Q: What surface of the target, a YdhG-like domain-containing protein from Halobacteriovoraceae, does this minibinder cover? Here are the sequences.

Target: MKMKDLFKHYPSEVRKRLLELRQLILSVAAKTDGVGEIEECLKWGELSFVTSQTKSGSTIRIDWKQRDPNHYHLYVNCQTKLISIFKEIYPDDFEYGGSRSLSLPLKKRLPKGKLSKCIEIALTYNLKNYKNFFNL

Starting binder: MVNSIKYKGKTVSIGYSAIIDGYNLILTASDNEPDPLYMELLMKNKNGKPVADLRLDVYKDGEVEAAVDFYKGFEKEISEEEAKEIAKKFLEVV

In silico complex, binder last:
Amino acid sequence: MKMKDLFKHYPSEVRKRLLELRQLILSVAAKTDGVGEIEECLKWGELSFVTSQTKSGSTIRIDWKQRDPNHYHLYVNCQTKLISIFKEIYPDDFEYGGSRSLSLPLKKRLPKGKLSKCIEIALTYNLKNYKNFFNL
Amino acid sequence: MVNSIKYKGKTVSIGYSAIIDGYNLILTASDNEPDPLYMELLMKNKNGKPVADLRLDVYKDGEVEAAVDFYKGFEKEISEEEAKEIAKKFLEVV
Repeated sequence: MKMKDLFKHYPSEVRKRLLELRQLILSVAAKTDGVGEIEECLKWGELSFVTSQTKSGSTIRIDWKQRDPNHYHLYVNCQTKLISIFKEIYPDDFEYGGSRSLSLPLKKRLPKGKLSKCIEIALTYNLKNYKNFFNL
Repeated sequence: MVNSIKYKGKTVSIGYSAIIDGYNLILTASDNEPDPLYMELLMKNKNGKPVADLRLDVYKDGEVEAAVDFYKGFEKEISEEEAKEIAKKFLEVV
């Protein structure tokens, strides 16, 4: 997969936002102990970030859908508790969909601080006992 | 974690499978949020070999989008378009 070809057929503003989100995910991975090198690949045409070296976390995917042109998305594995965890920490900061999606408005700046925390949790999901997050 | 979906009034659980046009399609993941209704399927051929990972997004307006990722070595067993049509037929039998 070539970096220069990422999202090149998308509208330029969309490509800019997705490349910014990509860089944030890679930066968080590099700064977070136990994550290791990220494998980037396409799954169903969506750019995916896999902790294949360490298996520390759950796969993140990012994309934009022409059907919902004013948002771009971060997706997580729908069989995790990740979206529920994000809702508990940031109940009013993001638009969430089901058990797999966090949606970002295209026209607003990427909210790096809060989003970095969400990315960190996803990439360390198997290291920190997040699977039991809601068990008391 | 979502262990089942509700589709057209029926509950369909992870692990449900159906044979469609000679391929075994198995529901491996799902999300119950209503737009889109999200499904991941594993497609196996008649010899039991995984051929593709399939995805269905089912929208409230009735539109269905499908995507296909073939396993290595199976990229020419059927066409992408044929695999997508098989995936959509899964919705008819659930």

A: The binder lays its strands across the target's Trp44, the loop carrying Cys78 and Gln79, and the stretch from Gly97 to Arg100. The surface is largely basic, with Lys43, Arg61, Lys65 and Arg67 alongside acidic Glu46. All structures and binding outcomes here are computed, not measured. Replacements are always in the binder, and they enter the working design only when the prediction improves.

Q: Take arginine 55 to leucine and glutamate 63 to aspartate. Arg55 lies against the target's Trp44 and pairs with its Glu46, near Lys65 and Arg100; Glu63 pairs with its Arg67. Does this outperform the starting design?

A: No, it is predicted to underperform badly. The pose shifts, and although the Trp44 and Arg67 contacts survive, leucine cannot pair with Glu46. That lost salt bridge may be responsible.

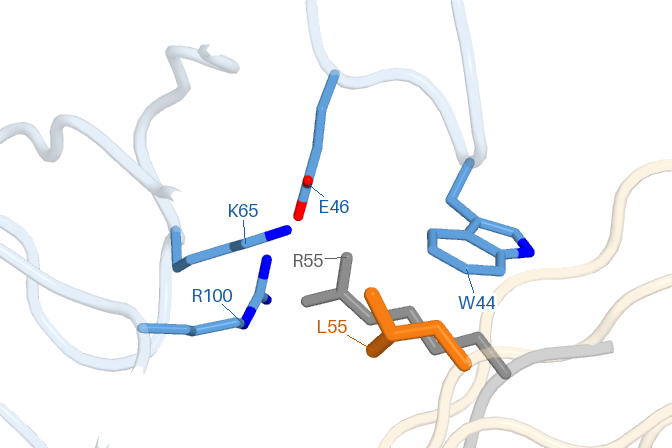
Arginine 55 to leucine, old side chain gray and new orange, with the target's Trp44, Glu46, Lys65 and Arg100 in blue. Here and below, any dashes link polar atoms that lie close in one sampled model; only those that persist from model to model count as bonds in the text.

Q: Leu54 grazes the target's Trp44, and Asp61, in a loop, pairs with its Arg67. Is a design with leucine 54 to aspartate and aspartate 61 to glutamate stronger or weaker?

A: Much weaker in the prediction, with no reliable pose. Aspartate suits strands poorly, so it may unsettle the one facing Trp44.

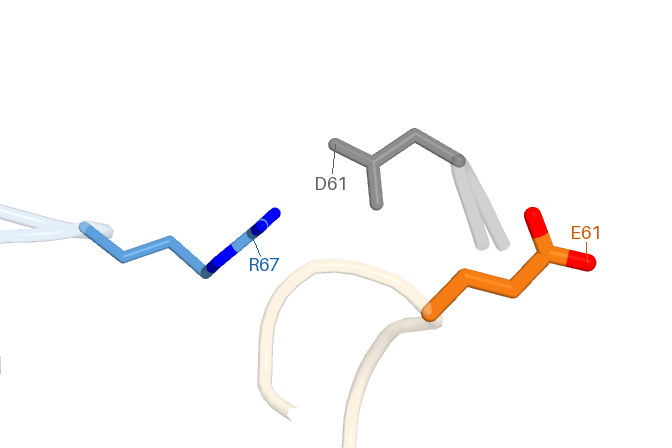
Aspartate 61 to glutamate, overlaid on the earlier pose beside the target's Arg67.

Q: Asp31 hydrogen-bonds to the target's Ser99 and the backbone of Ser99 and Arg100; Val68 brushes its Trp44. Would aspartate 31 to arginine with valine 68 to isoleucine mature affinity?

A: No, predicted affinity erodes sharply. Ile68 still brushes Trp44, but Arg31 loses those bonds and rests on the target's Cys78, near Arg100. Lost bonds and like charges probably both hurt.

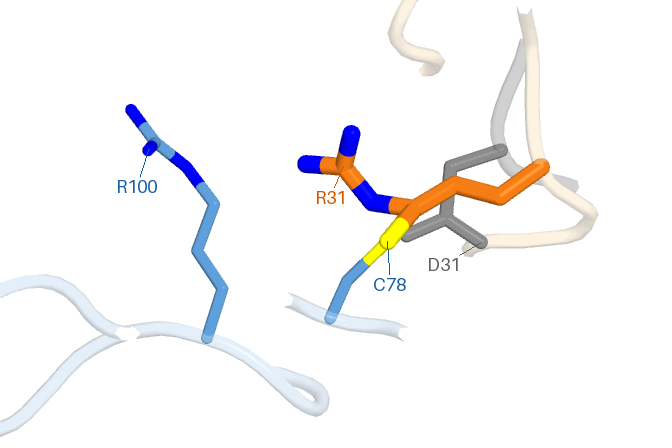
Aspartate 31 to arginine near the target's Cys78 and Arg100, with the old binder overlaid on the new pose.

Q: Ser30 just reaches the target's Cys78, and Arg55 pairs with its Glu46. Does binding get worse or better with serine 30 to isoleucine and arginine 55 to tyrosine?

A: Far worse, the prediction says, and no convincing complex emerges. Tyrosine, like leucine, lacks the charge to pair with Glu46, a plausible cause.

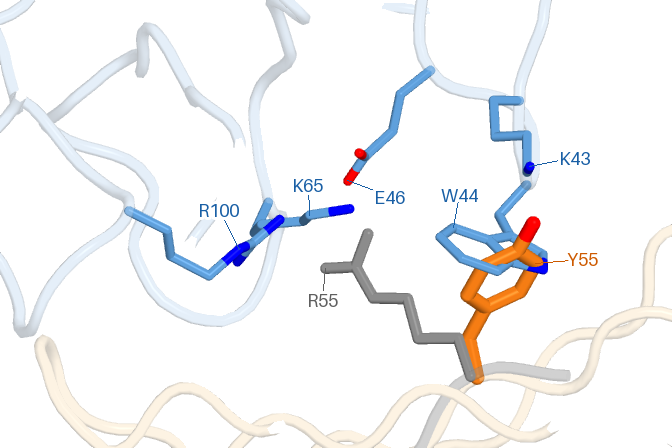
Arginine 55 to tyrosine, overlaid on the earlier pose near the target's Trp44 and Glu46.

Q: Suppose aspartate 31 to glutamate and tyrosine 38 to glutamine were present. Asp31 holds the target's Ser99 and Arg100, and Tyr38 rests against its Cys78 and Arg100. Would this be a poorer binder?

A: Yes, a much poorer one is expected. Glu31 keeps Ser99 but loses the Arg100 backbone, while Gln38 trades ring packing for a hydrogen bond to Arg100. The longer acid may fit badly, or the ring may be missed.

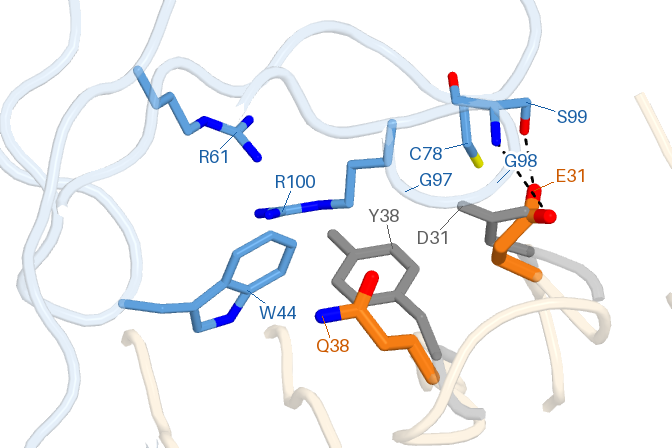
Aspartate 31 to glutamate and tyrosine 38 to glutamine, with the target's Cys78, Ser99 and Arg100.

Q: Met1 leans on the target's Gln79, while Val58 has no lasting target contact. Could methionine 1 to proline and valine 58 to alanine cost some grip?

A: No, the predicted grip tightens, and this becomes the working design. Pro1 only skims Gln79, Ala58 stays clear of the target, and Asp31 loses its bond to the Ser99 backbone, so contacts don't explain the gain.

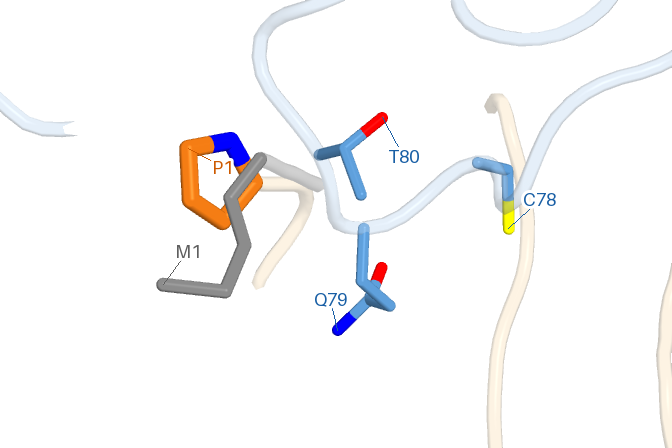
Methionine 1 to proline beside the target's Cys78, Gln79 and Thr80.

Q: Neither Ile20 nor Pro36 touches the target consistently. Does isoleucine 20 to valine with proline 36 to leucine outperform the working design?

A: Yes, it is predicted to, and both carry forward. Leu36 grazes the target's Arg100, Asp31 gains hydrogen bonds to its Ser99, and Glu33 leaves its Gly98. Removing proline from a strand may help seat this region.

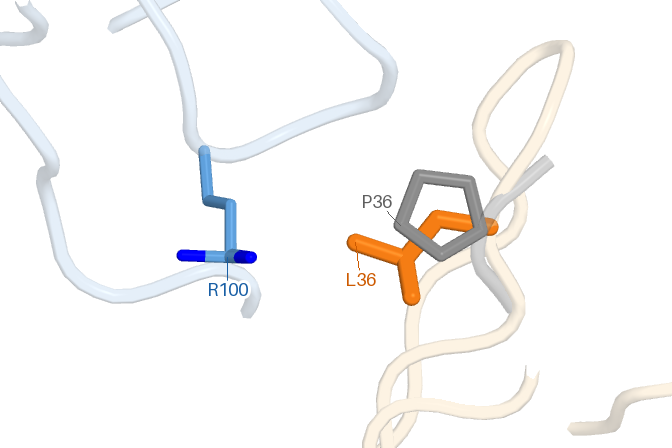
Proline 36 to leucine beside the target's Arg100.

Q: Glu33 now pairs with the target's Arg100; Glu40 pairs with its Arg61 and touches Trp44. Do glutamate 33 to aspartate and glutamate 40 to lysine make a stronger or weaker binder?

A: A far weaker one, as modelled. Asp33 keeps its salt bridge, whereas Lys40 keeps only Trp44. Reversing the charge that faced Arg61 is the likelier problem.

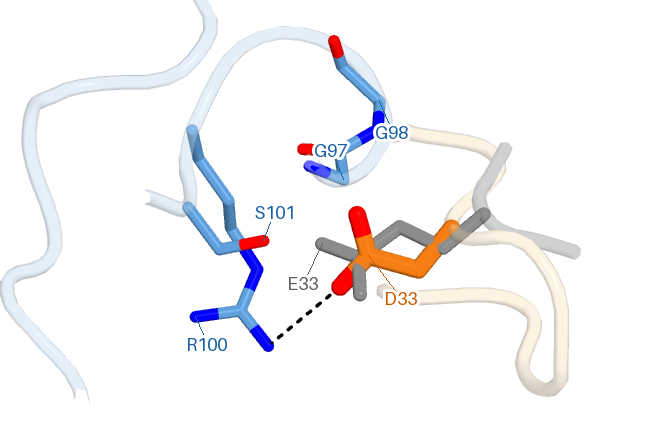
Glutamate 33 to aspartate, with the target's Gly97, Gly98 and Arg100.

Q: Leu36 skims the target's Arg100, and Tyr59 lies against its Arg67. Would leucine 36 to phenylalanine with tyrosine 59 to aspartate be affinity-maturing?

A: No, computed affinity drops steeply, leaving no trustworthy pose. Aspartate complements arginine's charge but may be a poor substitute for a broad ring; Phe36 could also crowd the site.

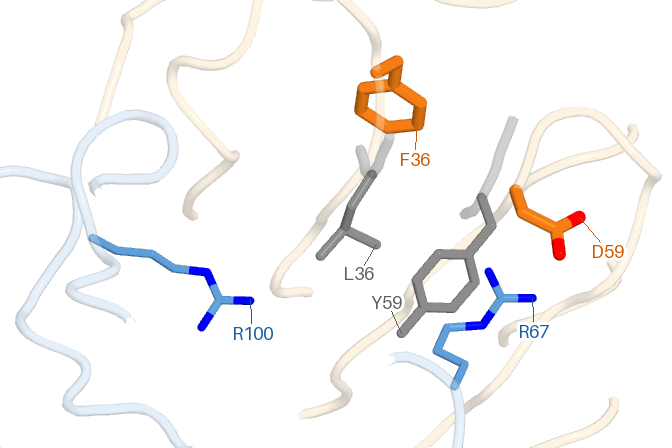
Tyrosine 59 to aspartate and leucine 36 to phenylalanine, overlaid on the earlier pose with the target's Arg67 and Arg100.

Q: Glu40 and Glu63 pair with the target's Arg61 and Arg67, and Val68 brushes its Trp44. Which way does binding go with glutamate 40 to lysine, glutamate 63 to lysine and valine 68 to leucine?

A: It is predicted to get much worse, without a settled pose. The lysines probably turn attraction into repulsion on this basic surface.

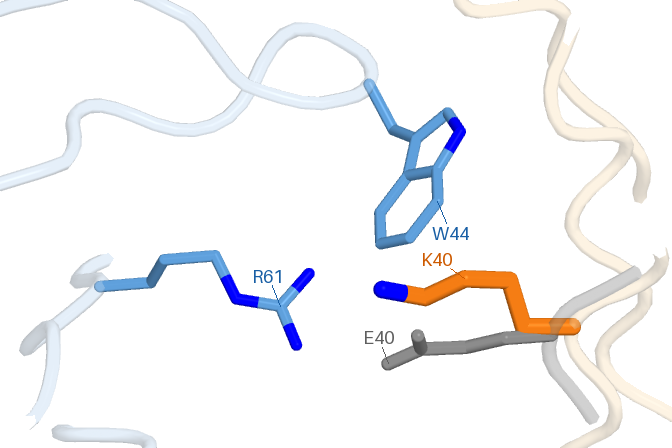
Glutamate 40 to lysine, overlaid on the earlier pose with the target's Trp44 and Arg61.

Q: Tyr16 makes no steady target contact, and Ala67 sits against the target's Trp44. Would tyrosine 16 to alanine and alanine 67 to phenylalanine make a poorer binder?

A: No, it is predicted to be about as good, so neither is kept. Phe67 also rests on Trp44, while Tyr38 loses the target's Cys78. There seems to be room for a ring, without evident benefit.

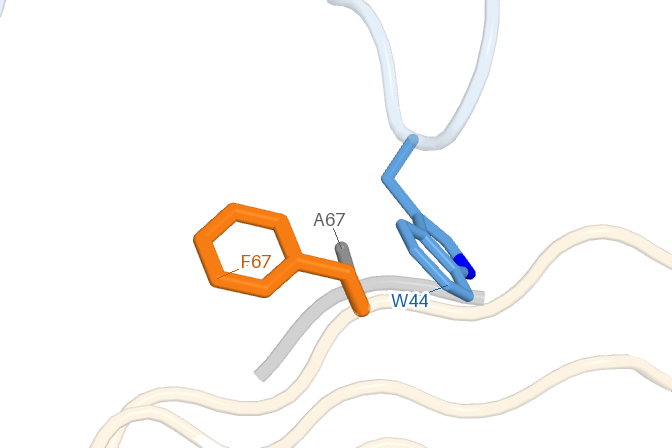
Alanine 67 to phenylalanine against the target's Trp44.

Q: Ser30 grazes the target's Cys78; Asp53 touches its Trp44 and forms a backbone hydrogen bond with it. Could serine 30 to leucine and aspartate 53 to asparagine loosen the grip?

A: No, the modelled grip stays about the same, and the working design stands. Those contacts all persist, presumably because asparagine has aspartate's shape and a backbone bond needs no charge.

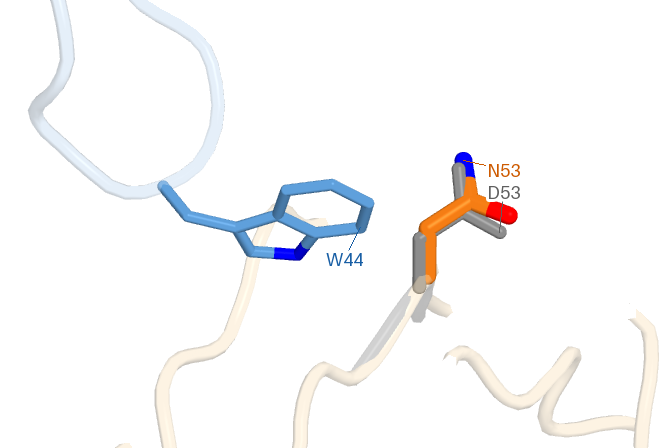
Aspartate 53 to asparagine beside the target's Trp44.

Q: Asp31 bonds to the target's Ser99 and Arg100, Glu33 pairs with Arg100, and Tyr59 touches its Arg67. Does a design with aspartate 31 to leucine, glutamate 33 to leucine and tyrosine 59 to glutamate come out ahead?

A: No, it falls far behind in the prediction and finds no dependable pose. Leucine side chains offer neither hydrogen bonds nor charge, which likely matters here, though losing the tyrosine may contribute.

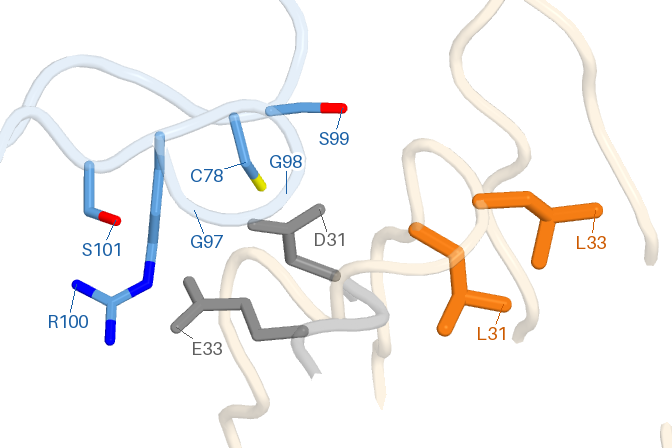
Aspartate 31 to leucine and glutamate 33 to leucine, overlaid on the earlier pose near the target's Ser99 and Arg100.

Q: Arg55 pairs with the target's Glu46; Asp69 touches its Lys43 and bonds to the Trp44 backbone. Is binding stronger or weaker with arginine 55 to isoleucine and aspartate 69 to methionine?

A: Predicted binding is far weaker, and the pose is uncertain. Hydrophobic side chains apparently cannot stand in for the polar links around Trp44.

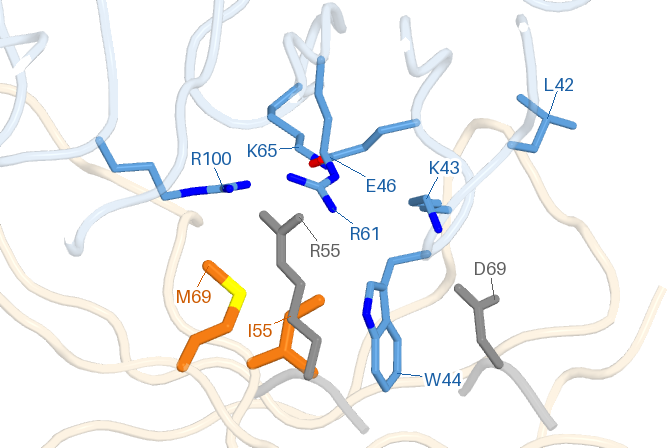
Arginine 55 to isoleucine and aspartate 69 to methionine, with the target's Lys43, Trp44 and Glu46.

Q: Ser30 brushes the target's Cys78, Glu63 pairs with its Arg67, and Ala67 meets its Trp44. Would serine 30 to valine, glutamate 63 to valine and alanine 67 to phenylalanine mature affinity?

A: Yes, predicted affinity improves, and all three join the working design. Val30 forms a backbone hydrogen bond with the target's Gln79, Phe67 rests on Trp44, and Val63 gives up the salt bridge. Valine favors strands and may steady them, but no single replacement can take the credit.

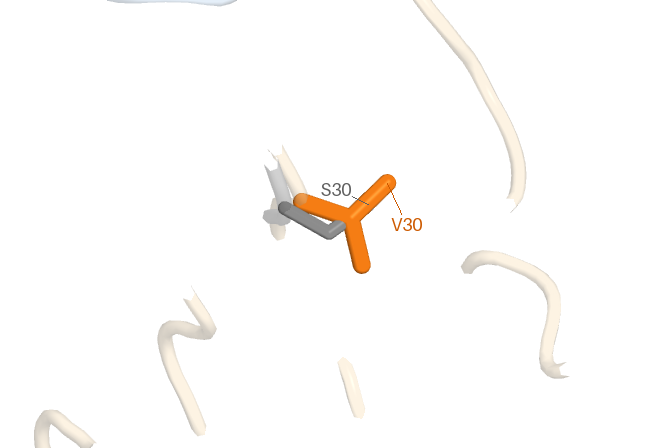
Serine 30 to valine, with no target residue near enough to draw.

Q: Ile5 stays off the target, and Phe67 lies on its Trp44. Does binding worsen or improve with isoleucine 5 to valine and phenylalanine 67 to lysine?

A: Neither, by the prediction, so they are not adopted. Lys67 also lies on Trp44, probably through its long carbon chain, suggesting that a ring is optional here.

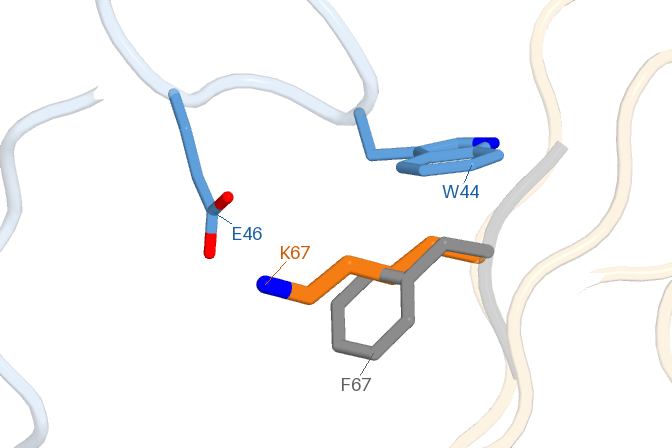
Phenylalanine 67 to lysine, with the target's Trp44 and Glu46.

Q: Glu33 pairs with the target's Arg100, while Tyr59 and Asp61 engage its Arg67. Would glutamate 33 to tryptophan, tyrosine 59 to aspartate and aspartate 61 to glutamate give a poorer binder?

A: Yes, far poorer as computed. Trp33 touches Arg100 without a salt bridge, both new acids miss Arg67, and Asp53 loses its backbone bond to the target's Trp44. Acidity evidently needs the right geometry.

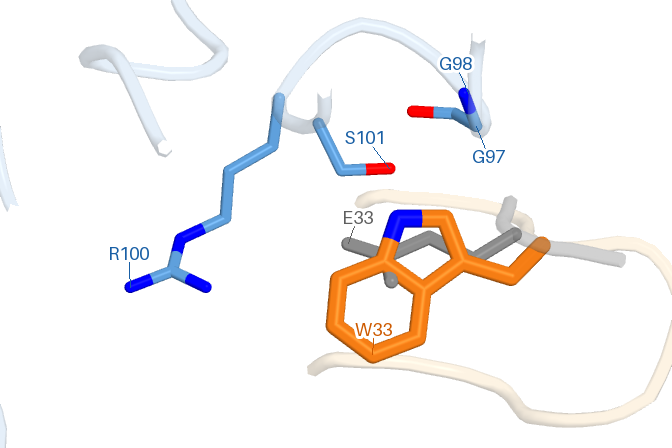
Glutamate 33 to tryptophan, with the target's Gly97, Gly98 and Arg100.

Q: With Glu33 paired to the target's Arg100 and Phe67 on its Trp44, could glutamate 33 to lysine and phenylalanine 67 to tyrosine cost some grip?

A: Yes, the predicted grip loosens greatly. Tyr67 keeps Trp44, but Lys33 leaves Arg100 for the target's Gly97. The charge reversal is the more probable cause.

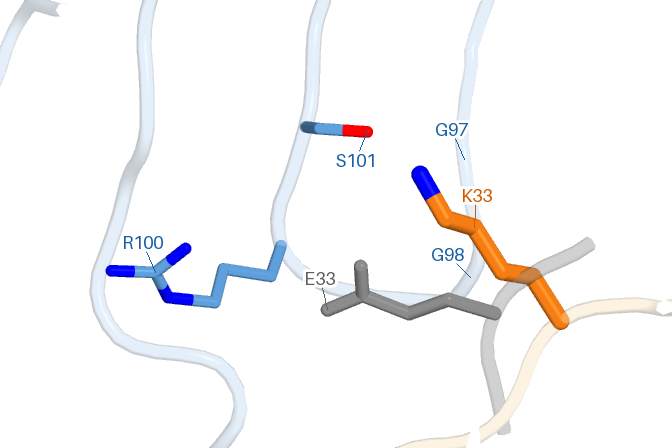
Glutamate 33 to lysine, with the target's Gly97 and Arg100.

Q: Asp31 bonds to the target's Ser99 and Arg100, Tyr59 touches its Arg67, and Phe67 its Trp44. Do aspartate 31 to glutamate, tyrosine 59 to phenylalanine and phenylalanine 67 to valine outperform the working design?

A: No, they are expected to do far worse. Phe59 and Val67 keep their partners, but Glu31 again misses the Arg100 backbone and also loses the target's Cys78. Aspartate's shorter reach seems to matter.

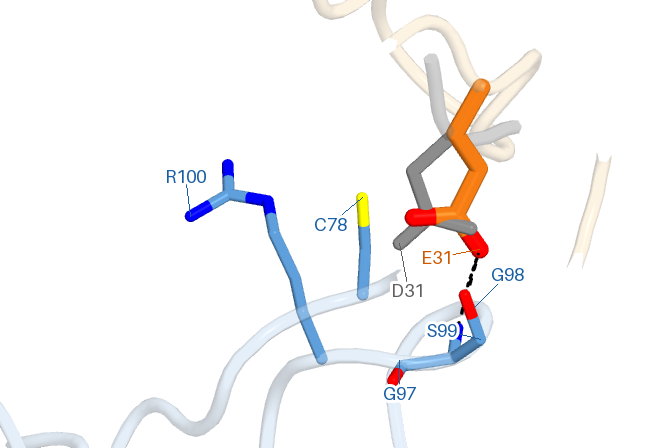
Aspartate 31 to glutamate, with the target's Cys78, Ser99 and Arg100.

Q: Which design is best overall?

A: The one carrying Pro1, Val20, Val30, Leu36, Ala58, Val63 and Phe67. It is predicted to bind far better than the start, with a confidently modelled interface.

Final binder: PVNSIKYKGKTVSIGYSAIVDGYNLILTAVDNEPDLLYMELLMKNKNGKPVADLRLDAYKDGVVEAFVDFYKGFEKEISEEEAKEIAKKFLEVV

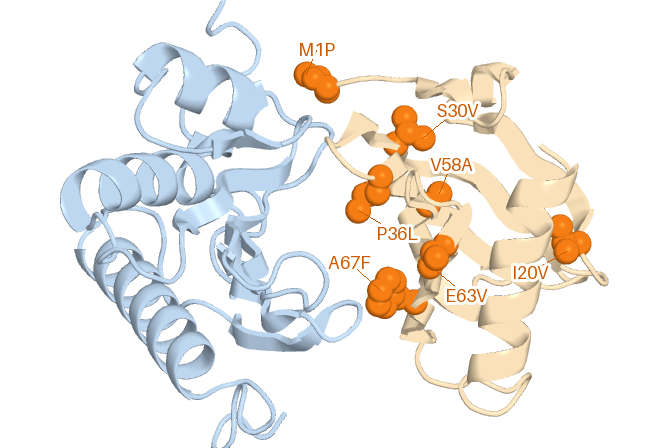
The final complex, target pale blue and binder pale orange, with side chains that differ from the start as orange spheres.

Q: What does this target want from a binder?

A: The predictions favor precisely placed acids: Asp31 at the target's Ser99 and Arg100 backbone, Glu33 at Arg100, Glu40 at Arg61, Asp61 at Arg67, and Asp69 at Lys43 and Trp44. They also favor keeping Arg55 opposite the target's Glu46, and the rings of Tyr38 and Tyr59 against its Arg100 and Arg67.

On the target's Trp44, binder position 67 accepts alanine, phenylalanine or lysine, and position 53 aspartate or asparagine. Position 63 can do without its acid, and the best design adds backbone bonds from Val2 and Val30 to the target's Gln79.

Because replacements came in groups, these preferences are inferences. The predictions argue against positive charges at binder positions 31, 33 and 40, longer acids at 31 and 61, acids at 59, and uncharged side chains at 55.